Designing a small binder for mannose-6-phosphate isomerase

The target is mannose-6-phosphate isomerase, or possibly one domain of it. The site combines a helical stretch near the start of its chain with several loops and strand residues. The binder has 65 residues arranged in two helices.

Target sequence: MPIRIRPSTALPTLLALALAAGWAWREAVHAREAKPAVASSTVTLDEVAVSTYEDEGKPVGKIGLYFDGETELCSSLVTGRFVIDPGKSPHPPHVHPDEEILIVESGRGEIFVDGKTTRIGPGSVMFSAPNVPHNITSDGPEPVVFYFMKWLPKAAK

Starting binder: SEEEIRKLTEDFLKQLARDAEKLDRAFEKWEKSGDIKDFMAVMRQIGIIQNHMLEYFLQLADLLD

Predicted complex (target, then binder):
């Protein structure tokens, strides 16, 4: 199958394809590893293990997970709470195949989703469709606290 | 079966060719414009490719089991 790539953009295109393949291979290996099914349950905040979250080796906040596993309808469900340090962001805009919702508990900042930036505060909700670039940033001087949930549905049987 | 694997791979390779051409065009547009919206289009296309590759690897693994 011929792939039509122009010489002037061949290097970045081929590099991106190679990195995508490496990423996808590692994700496939990890996905084939069994994760415990998420049981019907309630997790309180004081039961959540909180750890420092880093971007390129620098701390940008704290994260704690309530659920991380397979459900009856989803091959992956991750639900957690994130505290973004003042003036920081967990990461630059990124994509993933999961659909995602963010719900802002406290603080003020901005959400970028699908090319649009919106100022946000407590009570703000974001939805991100698959593969839509998105991120969230704290304006400071206070941290931004938000809940996130992302899910990847199982293939139809 | 070998037939299912072959068809899955052929379909994937056709999709990959289309995806790679779209990525190449997105890189070209961003290279000329320098516009953030064009960079976001590159990122979106990379994500689409990542998802297609992941789906292929998972489906292939299922057929090999």
């Amino acid at each position: 199958m011929p792939i039509r790539i122009r010489p002037s953009t061949a290097l970045p295109t081929l590099l991106a394809l190679a990195l995508a393949a490496g990423w996808a291979w590692r994700e496939a290996v990890h996905a084939r590893e069994a994760k415990p099914a998420v049981a019907s349950s309630t997790v309180t905040l004081d039961e959540v293990a909180v750890s420092t979250y880093e971007d390129e080796g620098k701390p940008v906040g704290k994260i704690g997970l309530y659920f991380d596993g397979e459900t009856e309808l989803c091959s992956s469900l991750v639900t957690g709470r994130f505290v973004i340090d003042p003036g920081k962001s967990p990461h630059p805009p990124h994509v993933h195949p999961d659909e995602e919702i963010l719900i802002v508990e406290s603080g003020r900042g901005e959400i970028f989703v699908d090319g649009k930036t919106t100022r946000i505060g407590p009570g703000s909700v974001m939805f991100s469709a698959p593969n839509v670039p998105h991120n969230i940033t704290s304006d400071g001087p206070e941290p931004v606290v938000f809940y996130f949930m992302k899910w990847l549905p199982k293939a139809a049987k | 079966s070998e037939e299912e694997i072959r068809k899955l791979t052929e379909d994937f390779l056709k999709q990959l060719a289309r995806d790679a051409e779209k990525l190449d065009r997105a890189f070209e547009k961003w290279e000329k414009s320098g516009d953030i919206k064009d960079f976001m289009a590159v990122m979106r296309q990379i994500g689409i490719i990542q998802n297609h590759m992941l789906e292929y690897f998972l489906q292939l693994a299922d057929l090999l089991d």

Every structure and outcome here is a computational estimate, and none has been measured. Each trial makes replacements in the working design, the best binder so far, and is compared with it.

Trial 1. Would changing isoleucine 46 to alanine improve the working design? Prediction: no, a setback. Ile46, on the binder's second helix, rests against target Ala16, and with alanine the complex cannot be modelled reliably. A methyl group is probably too short to fill the space opposite such a small partner.

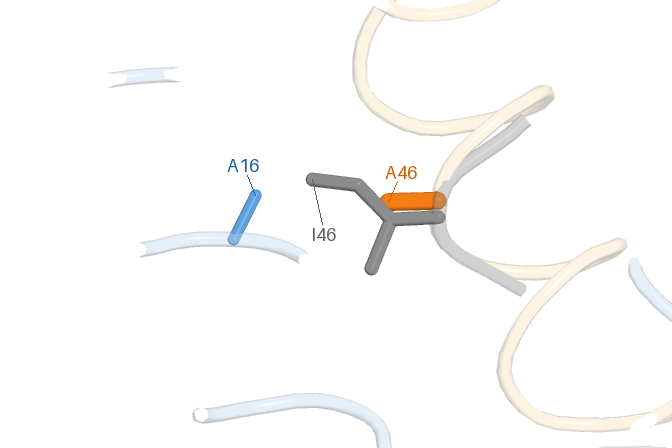
Isoleucine 46 to alanine beside Ala16, with the old side chain gray, the new one orange and target residues blue. Each close-up shows one of several predicted models, with close polar atoms joined by dashes; only those that persist from model to model count as bonds in the text.

Trial 2. Changing aspartate 24 to asparagine and leucine 54 to arginine would impair recognition. True? Prediction: not true, recognition stays steady. On the first helix, Asn24 keeps aspartate's hydrogen bonds to target Thr9, Thr13 and the Arg6 backbone, and adds one to the Thr9 backbone. On the second, Arg54 still touches target Trp23 but trades Glu27 and Ala28 for Ala24. Neither replacement is kept.

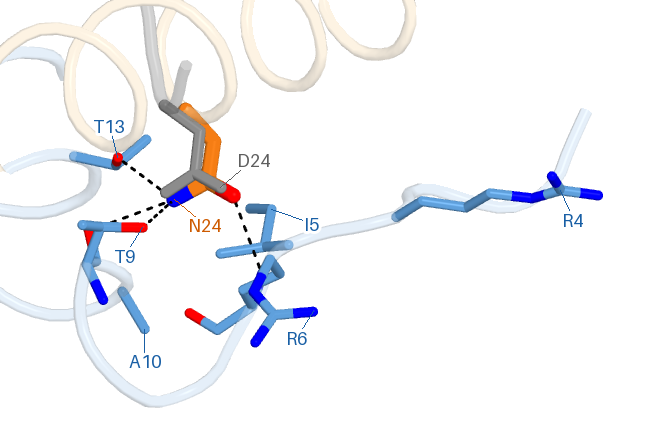
Aspartate 24 to asparagine near target Arg6, Thr9 and Thr13.

Trial 3. Is changing phenylalanine 27 to glutamine and glutamate 28 to lysine neutral for binding? Prediction: no, it is detrimental. The first helix loses a ring that covers target Thr9, Pro12, Thr13 and Ala16, and a salt bridge to target Arg6 gives way to a like charge. Either could explain why no dependable arrangement emerges.

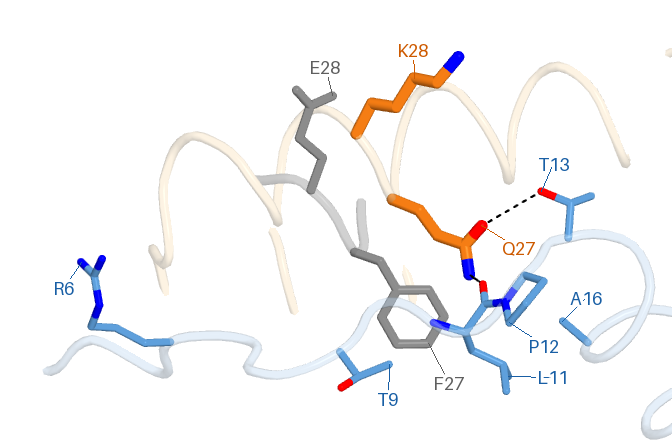
Phenylalanine 27 to glutamine and glutamate 28 to lysine, with target Arg6, Pro12 and Ala16.

Trial 4. Does changing isoleucine 46 to methionine make a weaker or stronger partner? Prediction: apparently neither. Methionine keeps target Ala16 and reaches Leu19 and Ala20, while binder Leu23 gains a contact and Leu58 loses one. Taken with the alanine result, this suggests the position needs nonpolar bulk but accepts different shapes. Isoleucine stays.

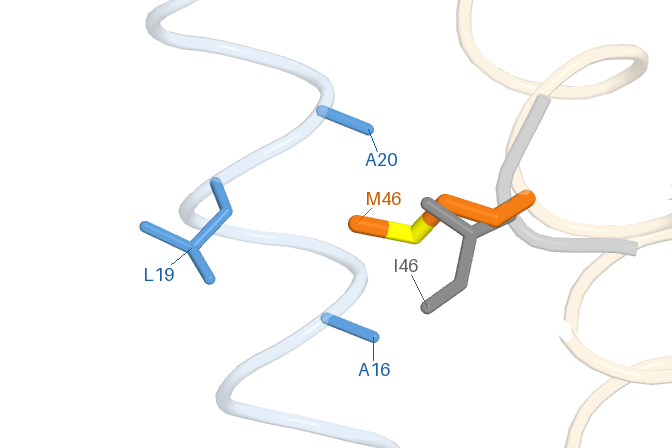
Isoleucine 46 to methionine beside target Ala16, Leu19 and Ala20.

Trial 5. Would changing isoleucine 48 to tyrosine and asparagine 51 to tryptophan be an improvement? Prediction: no, a setback. Both face target loops from the second helix, Ile48 grazing Asn131 and Asn51 lying against Pro97. The variant's placement is uncertain, perhaps because one or both rings crowd those loops.

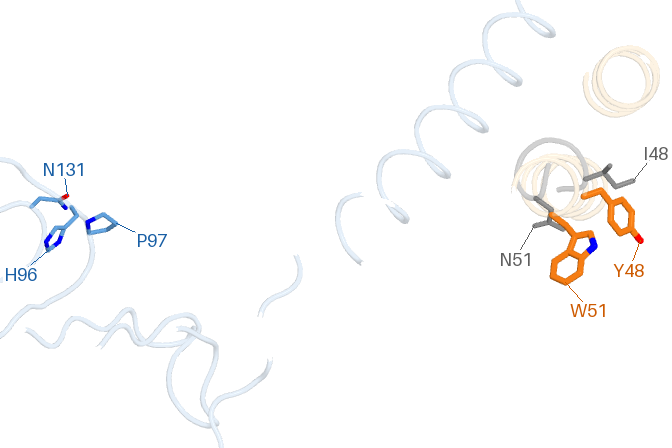
Isoleucine 48 to tyrosine and asparagine 51 to tryptophan near target His96, Pro97 and Asn131.

Trial 6. Changing aspartate 24 to asparagine and asparagine 51 to serine would impair recognition. True? Prediction: not true, recognition improves. Asn24 makes the same contacts as in trial 2, while Ser51 leaves target Pro97 and just brushes Asn131. A smaller side chain may sit more easily against the loops, though this pair cannot separate the two effects. Both replacements enter the working design.

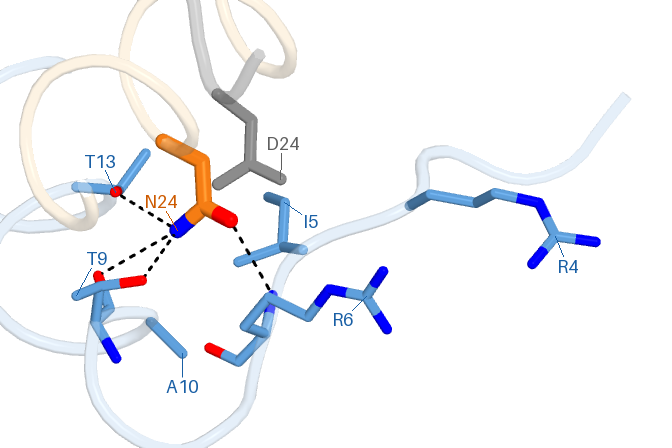
Aspartate 24 to asparagine among target Ile5, Arg6, Thr9 and Thr13.

Trial 7. Is changing glutamate 4 to tyrosine, glycine 47 to alanine and glutamine 50 to arginine neutral? Prediction: no, it is beneficial. Near the binder's start, Tyr4 meets target Ala156, where glutamate had no lasting partner. On the second helix, Ala47 rests on target Trp23, whereas glycine only skimmed Val95.

Arg50 keeps glutamine's contacts with target Ala20 and Trp23, adds Ala24, forms a salt bridge with Glu27 and hydrogen bonds to the Val95 backbone. Its long stem and charged tip seem suited to spanning the target's helix and loop. Binder Ser51 also gains a hydrogen bond to target Asn131, while Asn24 loses its bond to target Arg6. All three replacements are kept and share the credit.

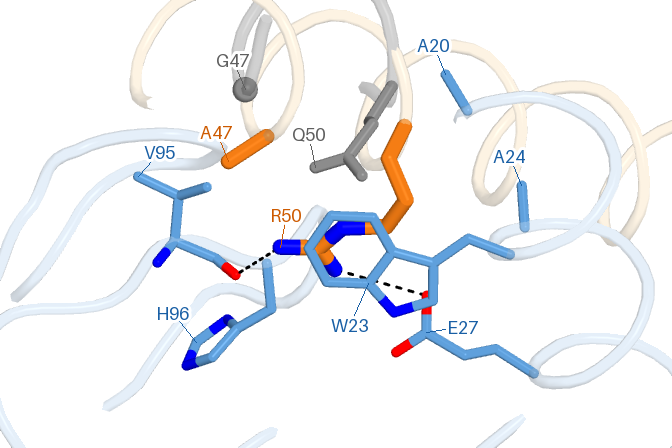
Glutamine 50 to arginine and glycine 47 to alanine, with target Trp23, Glu27 and Val95.

Trial 8. Does changing asparagine 24 to tryptophan, arginine 50 to valine and aspartate 65 to glutamate make a weaker or stronger partner? Prediction: much weaker, it appears, with no trustworthy fit. Tryptophan is unlikely to reproduce Asn24's bonds to the target threonines, and valine has neither arginine's reach nor its charge. The terminal Asp65 pairs with target Arg32, and glutamate preserves that charge, making it the least likely cause.

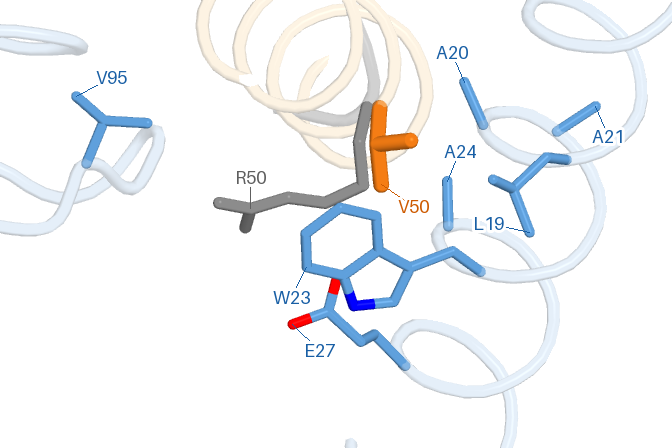
Arginine 50 to valine, laid onto the earlier pose near target Trp23, Glu27 and Val95.

Trial 9. Would changing glutamate 28 to proline improve the working design? Prediction: no, it is a lateral change. Proline still touches target Thr9 but cannot form the salt bridge to Arg6, so that bridge looks dispensable. Binder Asn24 and Phe27 loosen from target Thr9, while His52 gains contact with target Asn131. Glutamate stays.

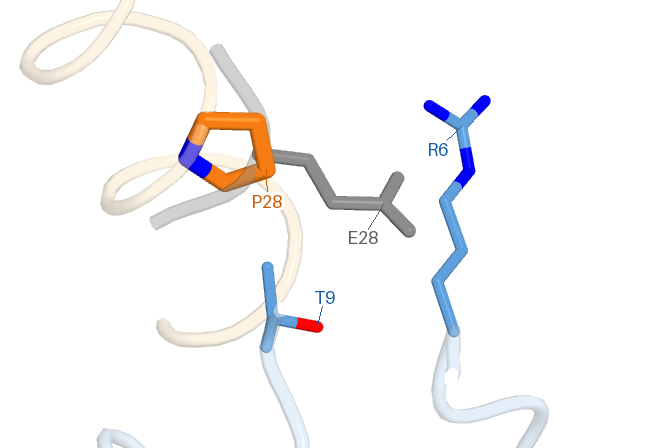
Glutamate 28 to proline near target Arg6 and Thr9.

Trial 10. Changing alanine 17 to asparagine and histidine 52 to tyrosine would impair recognition. True? Prediction: true, and severely. Ala17, on the first helix, has no consistent target contact, and His52, on the second, only grazes target Asn131. These contacts do not explain why the variant finds no settled position. Asparagine's poorer fit in helices or tyrosine's bulk might contribute.

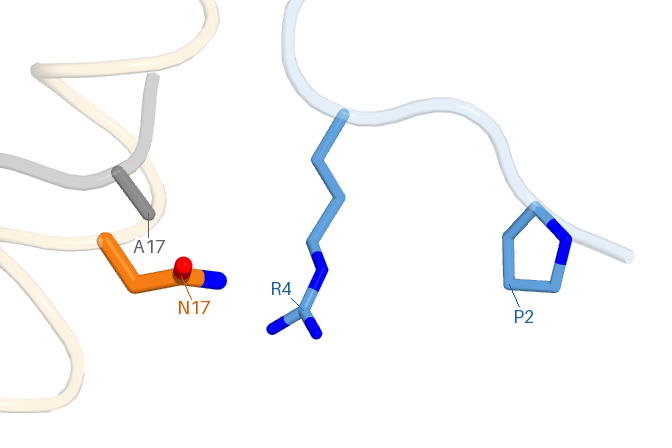
Alanine 17 to asparagine near target Pro2 and Arg4.

Trial 11. Is changing asparagine 24 to aspartate neutral for binding? Prediction: yes, neutral. Both hydrogen bond to target Thr9 and Thr13, and aspartate also recovers Ile5 and the Arg6 backbone. A short hydrogen-bonding side chain seems sufficient, charged or not, which points indirectly to Ser51 as the source of the gain in trial 6. Asparagine stays.

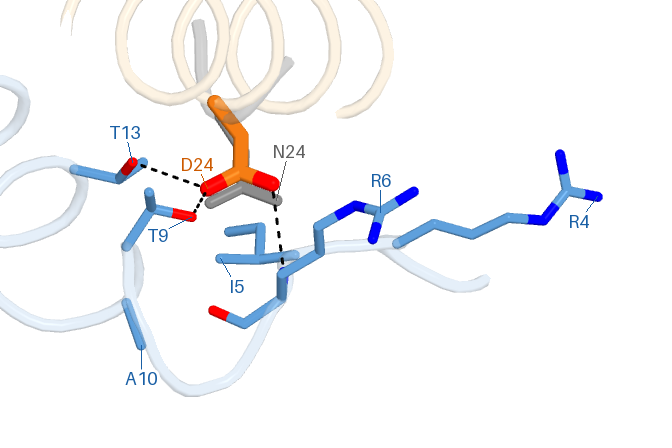
Asparagine 24 to aspartate near target Arg6, Thr9 and Thr13.

Trial 12. Does changing leucine 16 to tyrosine and leucine 23 to tryptophan make a weaker or stronger partner? Prediction: far weaker, it appears. On the first helix, Leu23 fits against target Thr13 and Leu17, and Leu16 lightly touches the latter. The variant cannot be placed with confidence. Larger rings may push the partners apart or disturb the binder's own core.

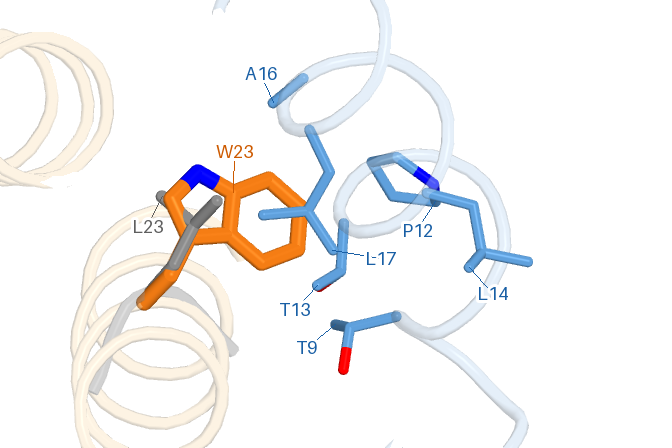
Leucine 23 to tryptophan, laid onto the earlier pose beside target Thr13 and Leu17.

Trial 13. Would changing isoleucine 48 to valine be an improvement? Prediction: no, a large setback. Ile48 only skims target Val95, and valine, one carbon smaller, makes no steady contact. Binder Tyr4 also parts from target Ala156, and Ala47 from target Trp23. The slight original contact hardly explains so large a drop, but the other losses suggest the binder shifts.

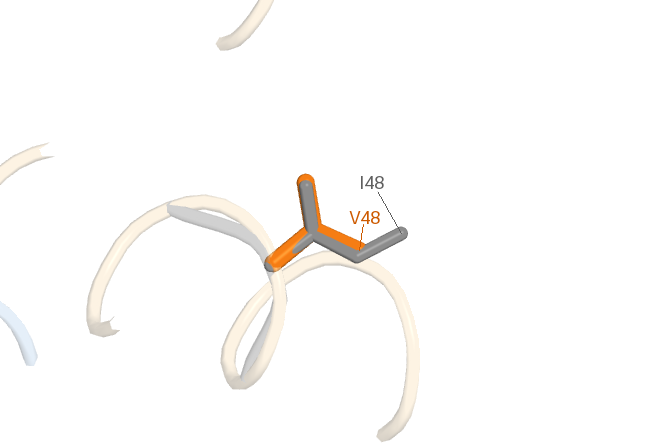
Isoleucine 48 to valine, with the old binder laid onto the new pose and no target residue close enough to draw.

Trial 14. Changing tyrosine 4 to glutamate and methionine 53 to phenylalanine would impair recognition. True? Prediction: true, recognition is impaired. Position 4 moves from target Ala156 to Lys157. On the second helix, Phe53 covers target Ala20 and Ala21 as methionine does, but binder Ala47 loses target Trp23. A rigid ring may hold the helices apart, although its effect is not isolated.

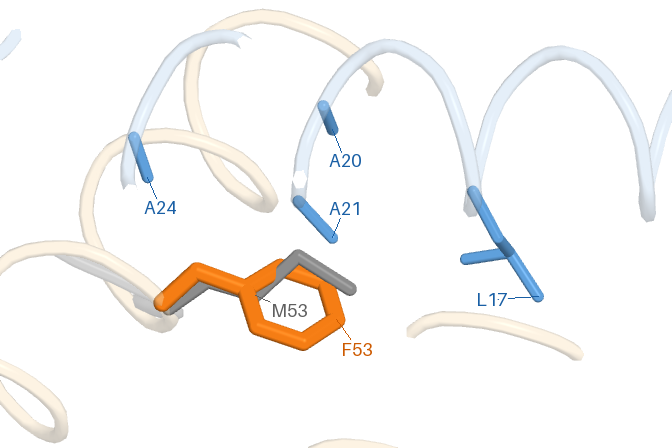
Methionine 53 to phenylalanine beside target Ala20 and Ala21.

Trial 15. Is changing arginine 44 to methionine neutral for binding? Prediction: no, it is highly beneficial. Arg44, on the second helix, forms a salt bridge with target Asp114 in the starting design but has no steady partner by now. Methionine settles against target Pro93 and Pro133, whose nonpolar rings plausibly suit a flexible, uncharged side chain.

Binder Ile48, Arg50 and Ser51 also pack more closely against target Val95, Glu27 and His96, respectively. Binder Tyr4 leaves target Ala156, so that contact appears inessential. Met44 joins the working design.

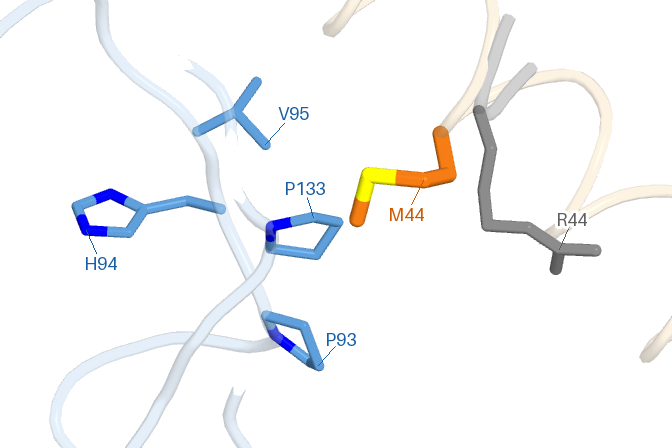
Arginine 44 to methionine beside target Pro93, Val95 and Pro133.

Trial 16. Does changing leucine 54 to glutamate and glutamine 59 to tryptophan make a weaker or stronger partner? Prediction: much weaker, it appears, and the modelled fit is unreliable. On the second helix, Leu54 lies among target Glu27, Ala28 and Pro97, and Gln59 touches target Ala155. Since the earlier variant with Arg54 held steady, a negative charge beside target Glu27 is a likelier problem than charge as such. Tryptophan's bulk could also be responsible.

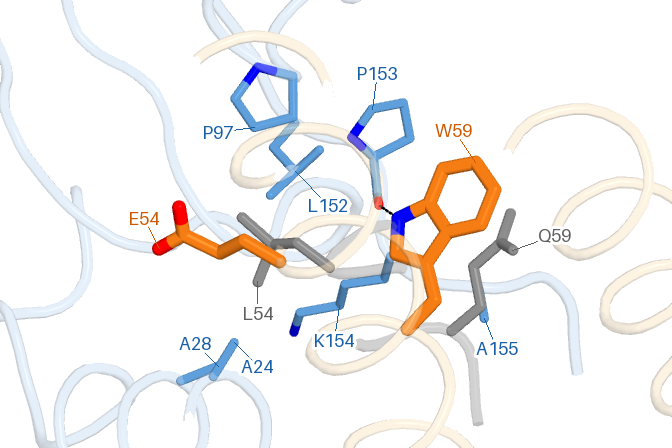
Leucine 54 to glutamate and glutamine 59 to tryptophan near target Ala28, Pro97 and Ala155.

Trial 17. Would changing alanine 47 to isoleucine and phenylalanine 57 to glutamate be an improvement? Prediction: no, a large setback. Ala47 sits against target Trp23, where a branched side chain may not fit. Further along that binder helix, Phe57 covers target Ala24, Trp25 and Ala28, a nonpolar patch ill suited to a charge. Either could account for the lack of a credible complex.

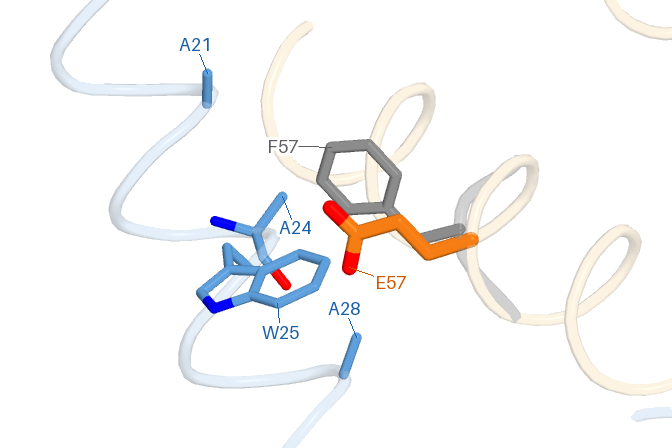
Phenylalanine 57 to glutamate, laid onto the earlier pose beside target Ala24, Trp25 and Ala28.

The best design overall comes from trial 15 and carries Tyr4, Asn24, Met44, Ala47, Arg50 and Ser51. It is predicted to bind far better than the starting binder, with a confidently modelled interface.

Final binder: SEEYIRKLTEDFLKQLARDAEKLNRAFEKWEKSGDIKDFMAVMMQIAIIRSHMLEYFLQLADLLD

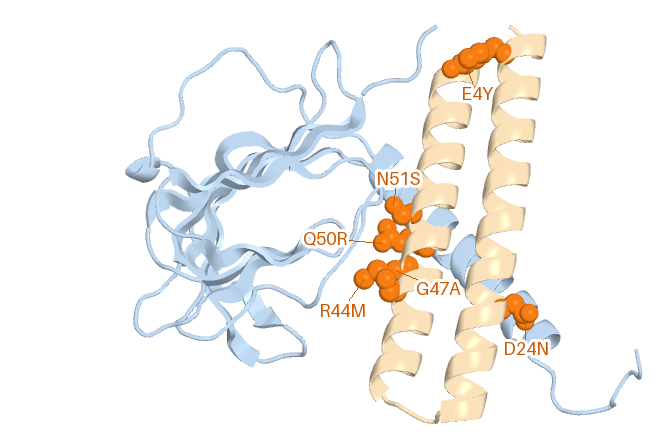
The final complex, with the target pale blue, the binder pale orange and side chains that differ from the start as orange spheres.

The predictions favor a nonpolar face along the target's alanine-rich helix, supplied by binder Leu23, Phe27, Ile49, Met53, Leu54 and Phe57, with isoleucine or methionine at 46. Toward the target loops, they favor Met44 against the prolines and Ile48 beside Val95, the two preferences best supported by single replacements. Small residues at binder positions 47 and 51 are favored too, though tested only in combinations.

For polar contacts, the predictions favor asparagine or aspartate at binder position 24 for the target threonines, and Arg50 for target Glu27 and the Val95 backbone. Binder Asp62 and Asp65 pair with target Arg32 in the model, though their contribution is not isolated. The models disfavor shortening binder positions 46 and 48. Less certainly, because these replacements come in groups, they also disfavor large rings at the close-fitting binder positions 23, 24 and 51, glutamine at 27, and negative charge at 54 or 57.